# Side-chain swaps in a nanobody against a MarR family regulator

The target is a MarR family transcriptional regulator from Halorubrum.

Target sequence: MDRINKTDFKILEALADGERNIAANIALEIDANRGYINNRFSYLLSRDLVQRVGPKERSGLYQITEKGEVAVEHKQKYINDTVDNFESFVEDRLSEQTDSG

Starting nanobody (both chains are numbered sequentially): DVQLVESGGGLVQAGGSLRLSCAASGFTFSDYNMYWGRQAPGKGREWVSGILADGDIAAYASSVKGRFTISRDNAKNTLYLQMNNLKPEDTALYYCVKDPFPADDDSTDPTAEFYWGQGTQVTVSS

Here is the predicted structure of the unmutated complex.
Amino acid sequence: MDRINKTDFKILEALADGERNIAANIALEIDANRGYINNRFSYLLSRDLVQRVGPKERSGLYQITEKGEVAVEHKQKYINDTVDNFESFVEDRLSEQTDSG
Amino acid sequence: DVQLVESGGGLVQAGGSLRLSCAASGFTFSDYNMYWGRQAPGKGREWVSGILADGDIAAYASSVKGRFTISRDNAKNTLYLQMNNLKPEDTALYYCVKDPFPADDDSTDPTAEFYWGQGTQVTVSS
Repeated sequence: MDRINKTDFKILEALADGERNIAANIALEIDANRGYINNRFSYLLSRDLVQRVGPKERSGLYQITEKGEVAVEHKQKYINDTVDNFESFVEDRLSEQTDSG
Repeated sequence: DVQLVESGGGLVQAGGSLRLSCAASGFTFSDYNMYWGRQAPGKGREWVSGILADGDIAAYASSVKGRFTISRDNAKNTLYLQMNNLKPEDTALYYCVKDPFPADDDSTDPTAEFYWGQGTQVTVSS
């Protein structure tokens, strides 16, 4: 299974304000290939780091999830390779956050 | 052939307003999400705003949110950008931009590229 890559973090950071955005806006914002961005959104969806939103199926609107927010928060642990399994680490932190409530 | 022709740029004092237009031809305009980009002197190209094919939802770069409004008229094949409260840092060549894919298309074709017009110059004096 592919790991989160540099482009994925750029996508998540562009969505970090929590607002809805069009995938192609993000491709333009981060100067990435349009088709490659669709590929990375498919990956991010499969890992529950982003979610589709909007009134129409495949409207091209996305929003970061709580899991995605945790991933961005701990990006430096991924970059510094200080955890064995970054996704498991993120899931553990997410469980702690959702228990507070 | 796809053609995007921008107009409405000019010289304006800070605090002023301009309305840009983009006449689109060579494709079914209402099938595509559309965007505005800009390039300031000595800088790379920057995304400004985007709008869904049916015009329902728009998004904006943080530097222009609340001041700029993107809109479209699908009957006239025209994209618009209303720019209010202009600042010297808004000085740039403004481009109309077409998505290479129709709005409901999840293609991953790596050879597909955005289409950029020739641009219209906006200059904001202090």

All structures and binding effects described here are predicted by computation, and none has been measured.

## Round 1: Leu52Ile + Ile57Val

What happens when two aliphatic residues in the binder's CDR2 change shape?

Prediction: The pair is beneficial and becomes the incumbent, the design that later swaps build on and are compared with. Ile52 keeps leucine's contact with target Ile22 and also reaches target Leu61, while the shorter Val57 still meets target Arg20 and Leu61. Beta-branched side chains may fit these loops more snugly, though neither swap is tested alone.

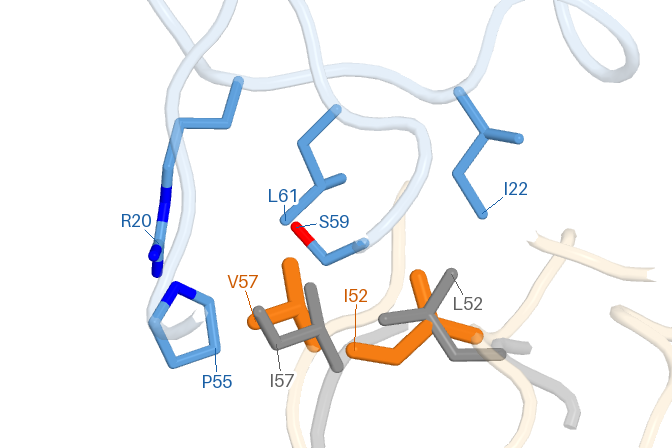
Leu52Ile + Ile57Val near target Arg20, Ile22 and Leu61, with old side chains gray, new ones orange and target residues blue. In every panel, a dashed line is a polar contact in that particular model; the text counts only contacts that most of the models share.

## Round 2: Glu113Gln

Does removing this negative charge from CDR3 matter?

Prediction: The effect is neutral, and the incumbent stays. Neither side chain holds a steady contact with the target. Elsewhere, binder Asn33 gains a hydrogen bond to the backbone of target Ser59, with no evident benefit.

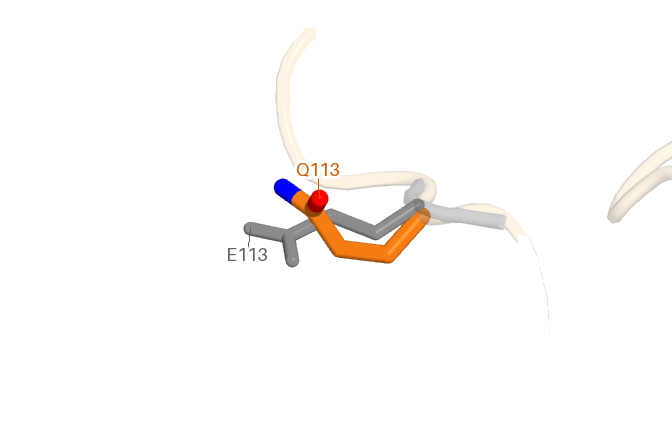
Glu113Gln, with no target residue close enough to draw.

## Round 3: Thr108Gln + Pro110Gln

How does the binder fare with two glutamines in CDR3?

Prediction: It ranks higher, and both swaps carry forward. Gln108 lies against target Asn38 and Asn39, as threonine does, and adds a hydrogen bond to Asn39. Gln110 retains the backbone hydrogen bond to target Asn33 and now rests against that residue and target Tyr36. Long amides plausibly suit this asparagine-rich surface, but the gain belongs to the pair.

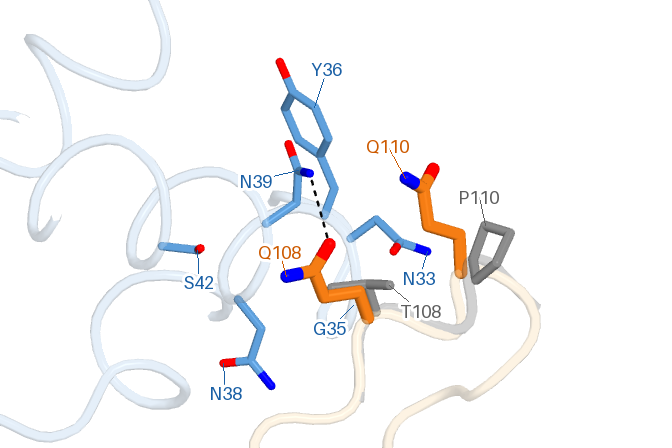
Thr108Gln + Pro110Gln with target Asn33, Tyr36, Asn38 and Asn39.

## Round 4: Asp99Ser

What follows when a small hydroxyl side chain replaces this CDR3 carboxylate?

Prediction: The swap is strongly deleterious and is discarded. In the incumbent, Asp99 forms a salt bridge with target Arg34, which uncharged serine cannot do. The variant has no reliably modelled binding position, so its contacts are unknown, but the charge pair looks like an anchor.

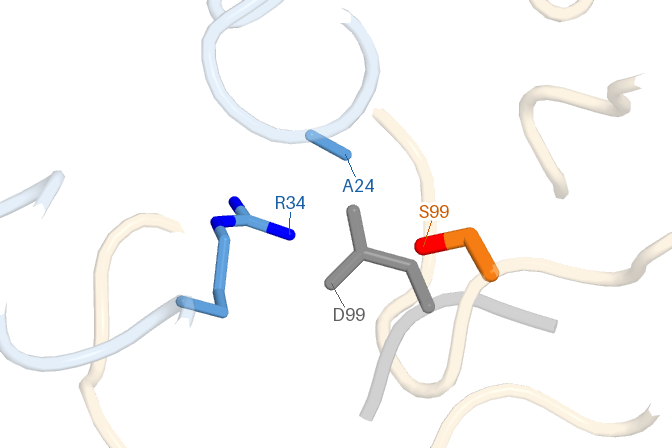
Asp99Ser beside target Ala24 and Arg34.

## Round 5: Asn33Val

What does a hydrophobic residue do at this position in the binder's CDR1?

Prediction: The design is much less likely to bind, so asparagine stays. Binder Asn33 only grazes target Ile22, whereas valine sits against it. That added contact does not explain the drop. The small polar amide may matter for hydrogen bonding or loop shape.

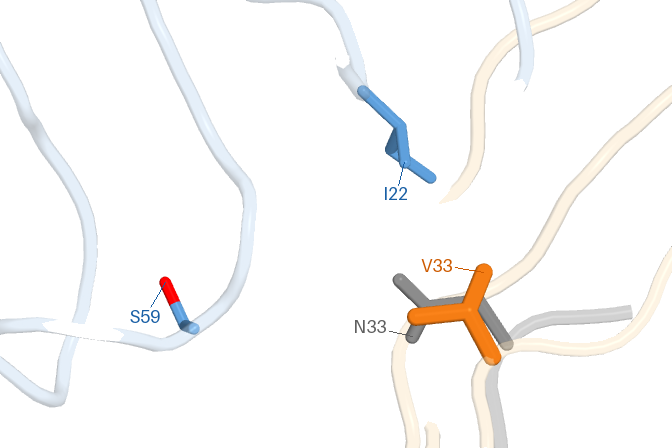
Asn33Val near target Ile22 and Ser59.

## Round 6: Gly50Tyr

What is the effect of an aromatic ring at the start of CDR2?

Prediction: It is expected to hurt badly and is not kept. Gly50 hydrogen-bonds through its backbone to target Asn25. Tyrosine instead bonds to the target's Arg20 backbone and presses against Asn21, Ile22 and Asn25.

Some contacts appear elsewhere, but binder Trp47 loses target Leu28, binder Ile52 loses target Ile22, and binder Lys65 loses a salt bridge to target Glu19. The ring probably wedges into a close-fitting spot and displaces its neighbors.

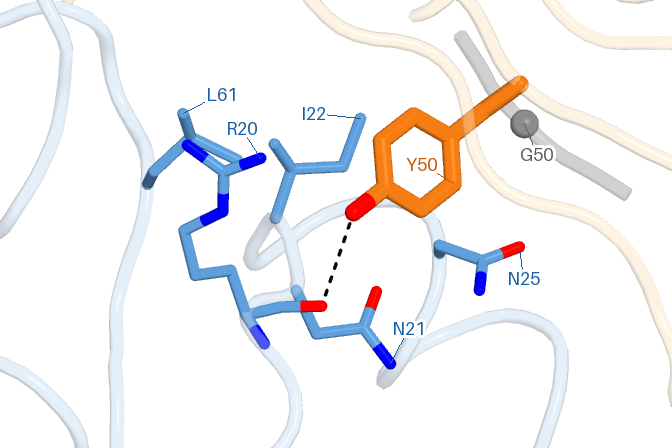
Gly50Tyr among target Arg20, Asn21, Ile22 and Asn25.

## Round 7: Gly50Asn + Ile52Met

How do an amide and a flexible methionine perform together in CDR2?

Prediction: The design ranks far lower, and the incumbent stands. Asn50 touches and hydrogen-bonds to target Asn25. Met52 keeps target Leu61 but trades Ile22 for Ser59, while binder Tyr35 picks up Ile22. Crowding at position 50 would fit both this round and the previous one, although methionine may share the blame.

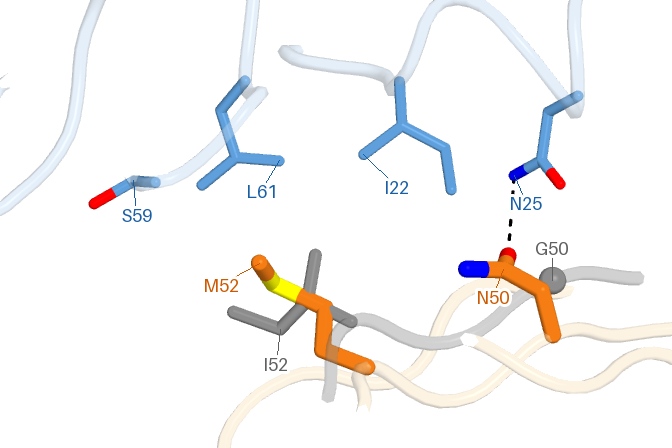
Gly50Asn + Ile52Met with target Ile22, Asn25, Ser59 and Leu61.

## Round 8: Gln108Asp + Gln110Pro

What if the two CDR3 glutamines become aspartate and proline?

Prediction: The effect is negative, so both glutamines remain. Asp108 touches target Gly35 and Asn39 but gives up the Asn38 contact and the hydrogen bond to Asn39. Pro110 preserves the backbone bond to target Asn33 without glutamine's contacts against that residue and Tyr36. Shorter reach or the new charge could be responsible, and this round cannot separate the swaps.

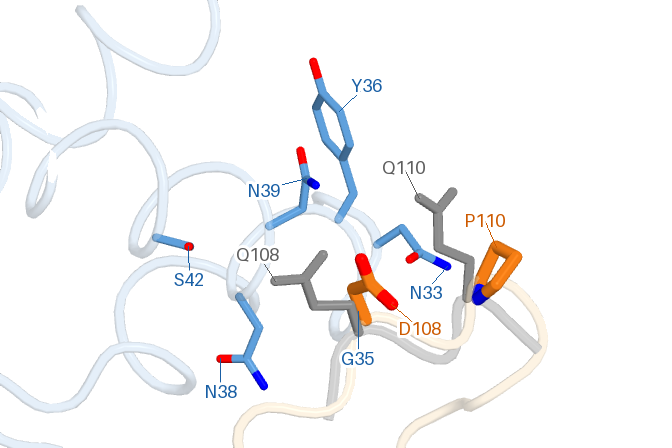
Gln108Asp + Gln110Pro near target Asn33, Gly35, Tyr36, Asn38 and Asn39.

## Round 9: Phe114Leu

How does an aliphatic side chain compare with the ring late in CDR3?

Prediction: Leucine is deleterious and is dropped. Phe114 spans target Ala24, Ala27, Leu28 and Arg34, whereas leucine reaches only Leu28. Binder Tyr35 also loses target Leu28, and new contacts with the target's loops do not compensate. The broad ring seems necessary to cover this largely nonpolar helical patch.

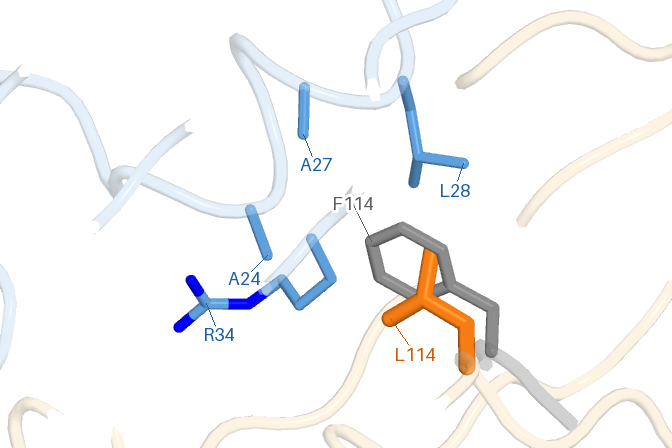
Phe114Leu facing target Ala24, Ala27, Leu28 and Arg34.

## Round 10: Phe114Tyr

What does adding a hydroxyl to the same ring do?

Prediction: Binding becomes much less likely, and phenylalanine is retained. Tyr114 still meets target Ala24, Leu28 and Arg34 and hydrogen-bonds to the Ala24 backbone, but it loses Ala27. The site may be too tight or too nonpolar for a hydroxyl, whose new bond need not repay the cost of leaving water.

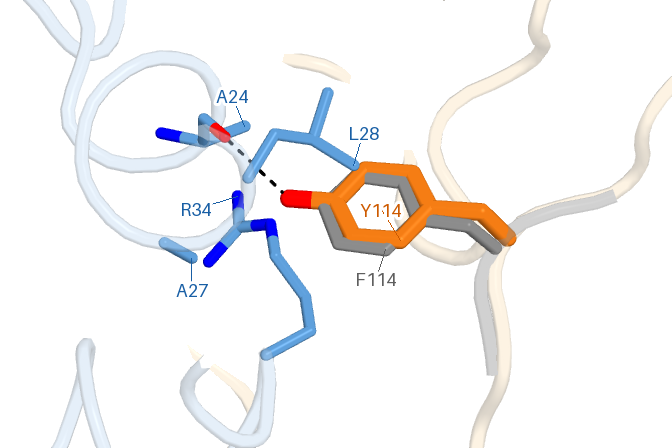
Phe114Tyr facing target Ala24, Ala27, Leu28 and Arg34.

## Round 11: Asp105His + Phe114Tyr

What happens when that tyrosine comes with a histidine earlier in CDR3?

Prediction: The combination is strongly deleterious, and neither swap is kept. Asp105 only brushes target Asn38 and Arg58, and histidine brushes Asn38 alone. Tyr114 again bonds to the target's Ala24 backbone and loses Ala27. Tyrosine by itself is enough for a large drop, so little can be concluded about histidine.

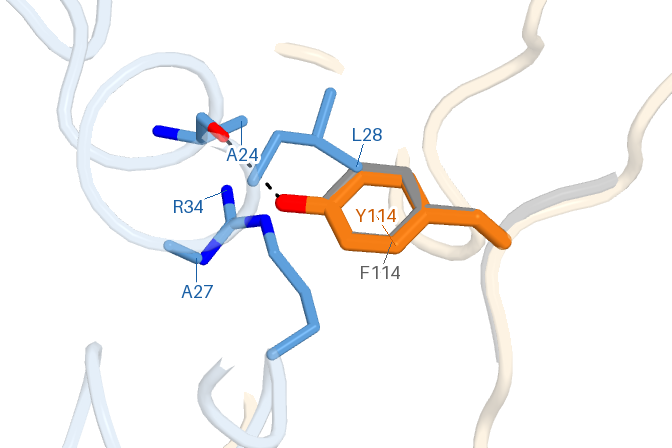
The Phe114Tyr swap of this pair, with target Ala24, Ala27, Leu28 and Arg34.

## Round 12: Tyr35Ile

How does the design respond when a CDR1 aromatic becomes a branched aliphatic?

Prediction: The swap is expected to help, and it joins the incumbent. Ile35 keeps tyrosine's contacts with target Ala24 and Leu28 while releasing Asn25. Binder Trp47 moves its hydrogen bond from target Asn25 to Glu29, binder Asn33 bonds to the target's Ser59 backbone, and binder Ile52 reaches target Pro55. A compact nonpolar residue may let the surrounding interface settle more comfortably.

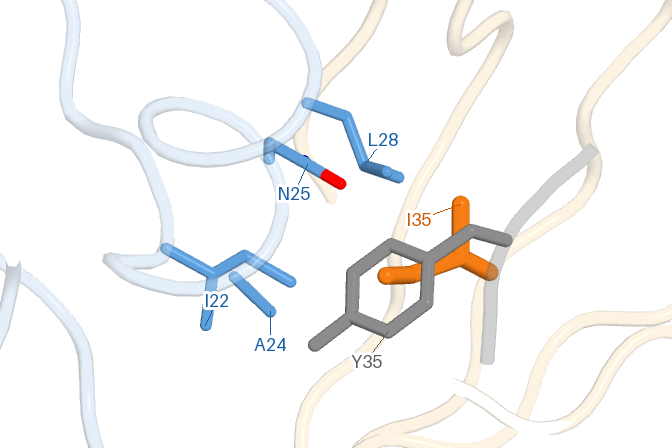
Tyr35Ile beside target Ile22, Ala24, Asn25 and Leu28.

## Round 13: Gln110Pro

What does proline do on its own at this CDR3 position?

Prediction: The ranking is essentially unchanged, and Gln110 stays. Proline gives up the contacts against target Asn33 and Tyr36 but keeps the backbone hydrogen bond to target Asn33. The glutamine side chain thus appears dispensable. That points to Asp108 as the likelier problem in round 8, although the incumbent has since changed.

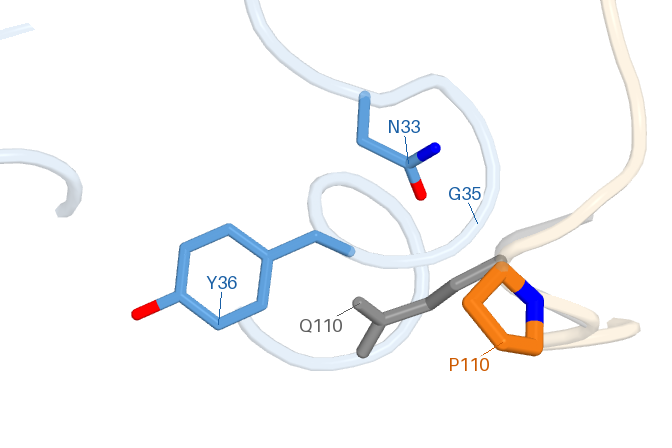
Gln110Pro near target Asn33, Gly35 and Tyr36.

## Round 14: Asp54Gly + Gln110Pro

What if the same proline is paired with a glycine in CDR2?

Prediction: The pair is neutral and is not adopted. In the incumbent, Asp54 only skims target Pro55 and Lys56, and glycine makes no lasting contact. Pro110 again holds its backbone bond to target Asn33. Asp54 forms a salt bridge with target Lys56 in the starting design, but it seems to contribute little now.

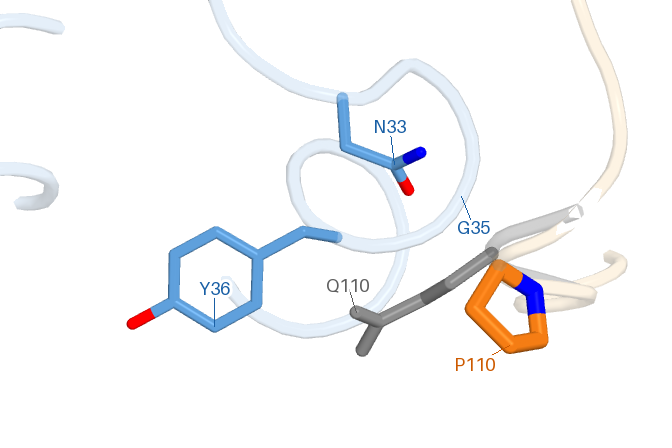
The Gln110Pro swap of this pair, with target Asn33, Gly35 and Tyr36.

## Round 15: Gln108Thr + Glu113Lys

How does CDR3 respond to its original threonine plus a charge reversal?

Prediction: The design is about as likely to bind, and the incumbent remains. Thr108 keeps contact with target Asn38 and Asn39 without the hydrogen bond to Asn39. Lys113, like glutamate, has no steady partner. That hydrogen bond therefore looks optional, and neither glutamine from round 3 emerges as individually essential.

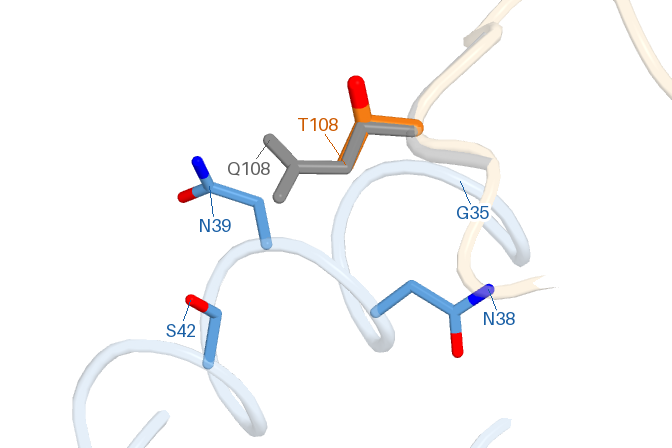
The Gln108Thr swap of this pair, with target Gly35, Asn38, Asn39 and Ser42.

## Round 16: Ser107Gly

What is the effect of removing this CDR3 side chain?

Prediction: It neither helps nor hurts appreciably, and serine stays. Position 107 hydrogen-bonds to target Asn38 through its backbone, which glycine does too. The hydroxyl apparently adds little.

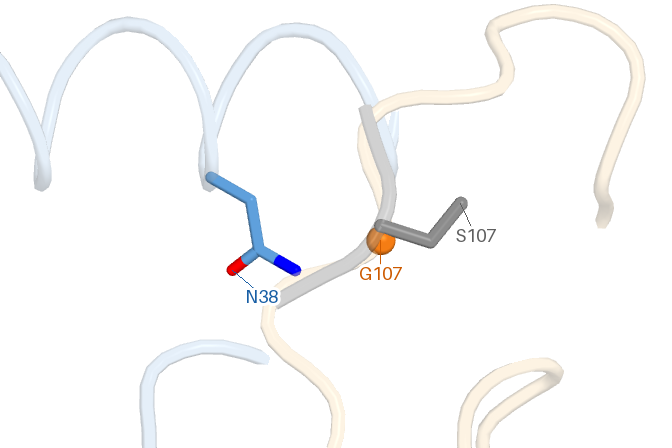
Ser107Gly beside target Asn38.

## Round 17: Asn33Trp + Gln110Ala

How do a larger residue in CDR1 and a smaller one in CDR3 combine?

Prediction: The effect is strongly negative, and both are discarded. Trp33 keeps asparagine's contact with target Ile22 and its bond to the Ser59 backbone, and spreads onto target Ala23, Ala24 and Gly60. Ala110 retains only the backbone bond to target Asn33.

Despite new contacts elsewhere, binder Asp106 loses its salt bridges to target Arg52 and Arg58. Since position 110 tolerates proline and binder position 33 fares badly with valine, tryptophan is the likelier cause, perhaps by shifting how the binder sits.

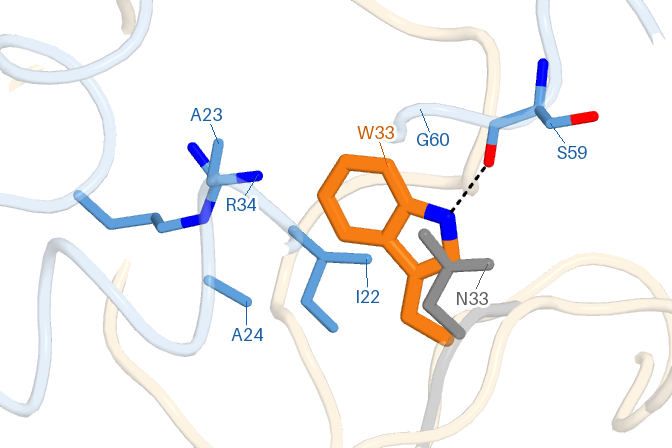
The Asn33Trp swap of this pair, with target Ile22, Ala23, Ala24, Ser59 and Gly60.

## Round 18: Asp56Gly + Gln110Asn

What follows from a glycine in CDR2 and a shorter amide in CDR3?

Prediction: The outcome is neutral, leaving the incumbent in place. Asp56 only just reaches target Pro55, and glycine has no stable contact. Asn110 loses glutamine's contacts against target Asn33 and Tyr36 but preserves the backbone bond. Both side chains appear peripheral.

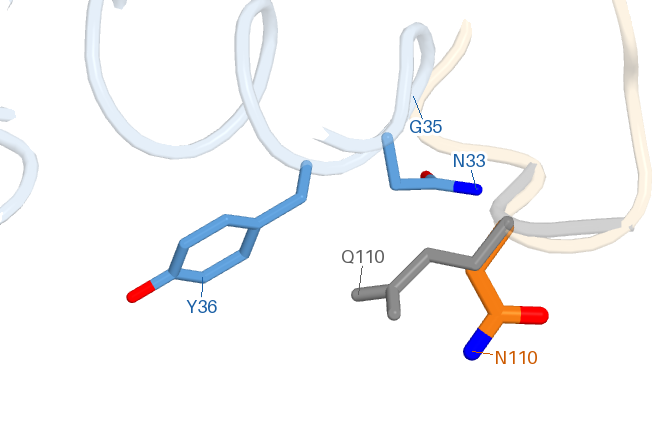
The Gln110Asn swap of this pair, with target Asn33, Gly35 and Tyr36.

## Round 19: Asp99Asn + Ser107Val

What happens when a CDR3 acid becomes its amide and serine becomes valine?

Prediction: The design ranks much lower and is not kept. Asn99 replaces the salt bridge to target Arg34 with a hydrogen bond and loses contact with target Ala24. Val107 maintains the backbone bond to target Asn38, while binder Gln110 no longer rests against target Asn33. Together with Asp99Ser, this suggests that the charge matters, though valine is not tested alone.

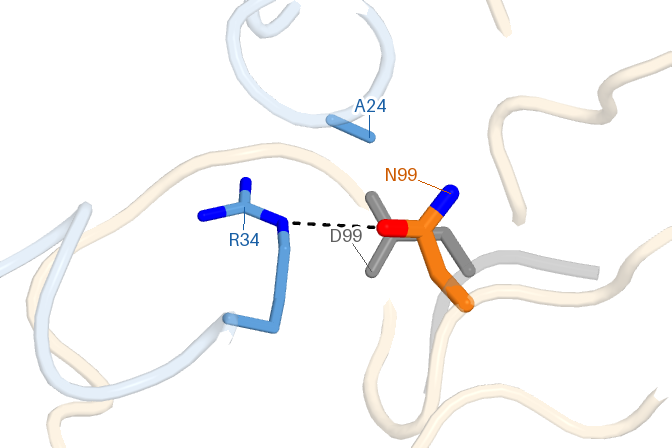
The Asp99Asn swap of this pair, with target Ala24 and Arg34.

## The resulting design

The best design is the incumbent from round 12, carrying Tyr35Ile + Leu52Ile + Ile57Val + Thr108Gln + Pro110Gln. It is predicted to be far more likely to bind than the starting nanobody, and its interface is modelled with confidence.

Final sequence: DVQLVESGGGLVQAGGSLRLSCAASGFTFSDYNMIWGRQAPGKGREWVSGIIADGDVAAYASSVKGRFTISRDNAKNTLYLQMNNLKPEDTALYYCVKDPFPADDDSQDQTAEFYWGQGTQVTVSS

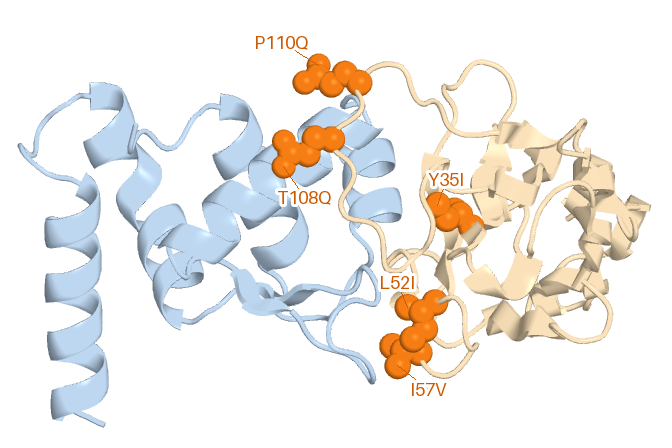
The whole final complex, with the target pale blue, the binder pale orange and side chains that differ from the start as orange spheres.

## What this target wants from a binder

The predictions favor a negative charge at binder position 99, paired with target Arg34, and phenylalanine at 114 over target Ala24, Ala27, Leu28 and Arg34. Compact aliphatic residues suit binder position 35, against target Ala24 and Leu28, and positions 52 and 57, around target Leu61. Binder position 33 appears to want its small polar asparagine, and position 50 its glycine.

Binder Trp47 along the target's Asn25 to Glu29 stretch, Pro100 and Phe101 against target Arg34, and Asp106 with target Arg52 and Arg58 also carry the modelled interface, but are never swapped. Glutamine or threonine serves at binder position 108. Positions 107 and 110 seem to work mainly through their backbones, and 54, 56 and 113 tolerate the changes tried.

The predictions argue against neutralizing binder Asp99, replacing Phe114 with leucine or tyrosine, adding bulk at 50, placing hydrophobic residues at 33 and, less certainly, putting aspartate at 108. Several variants that gain contacts rank far lower, so an added contact is worth pursuing only when the surrounding fit survives.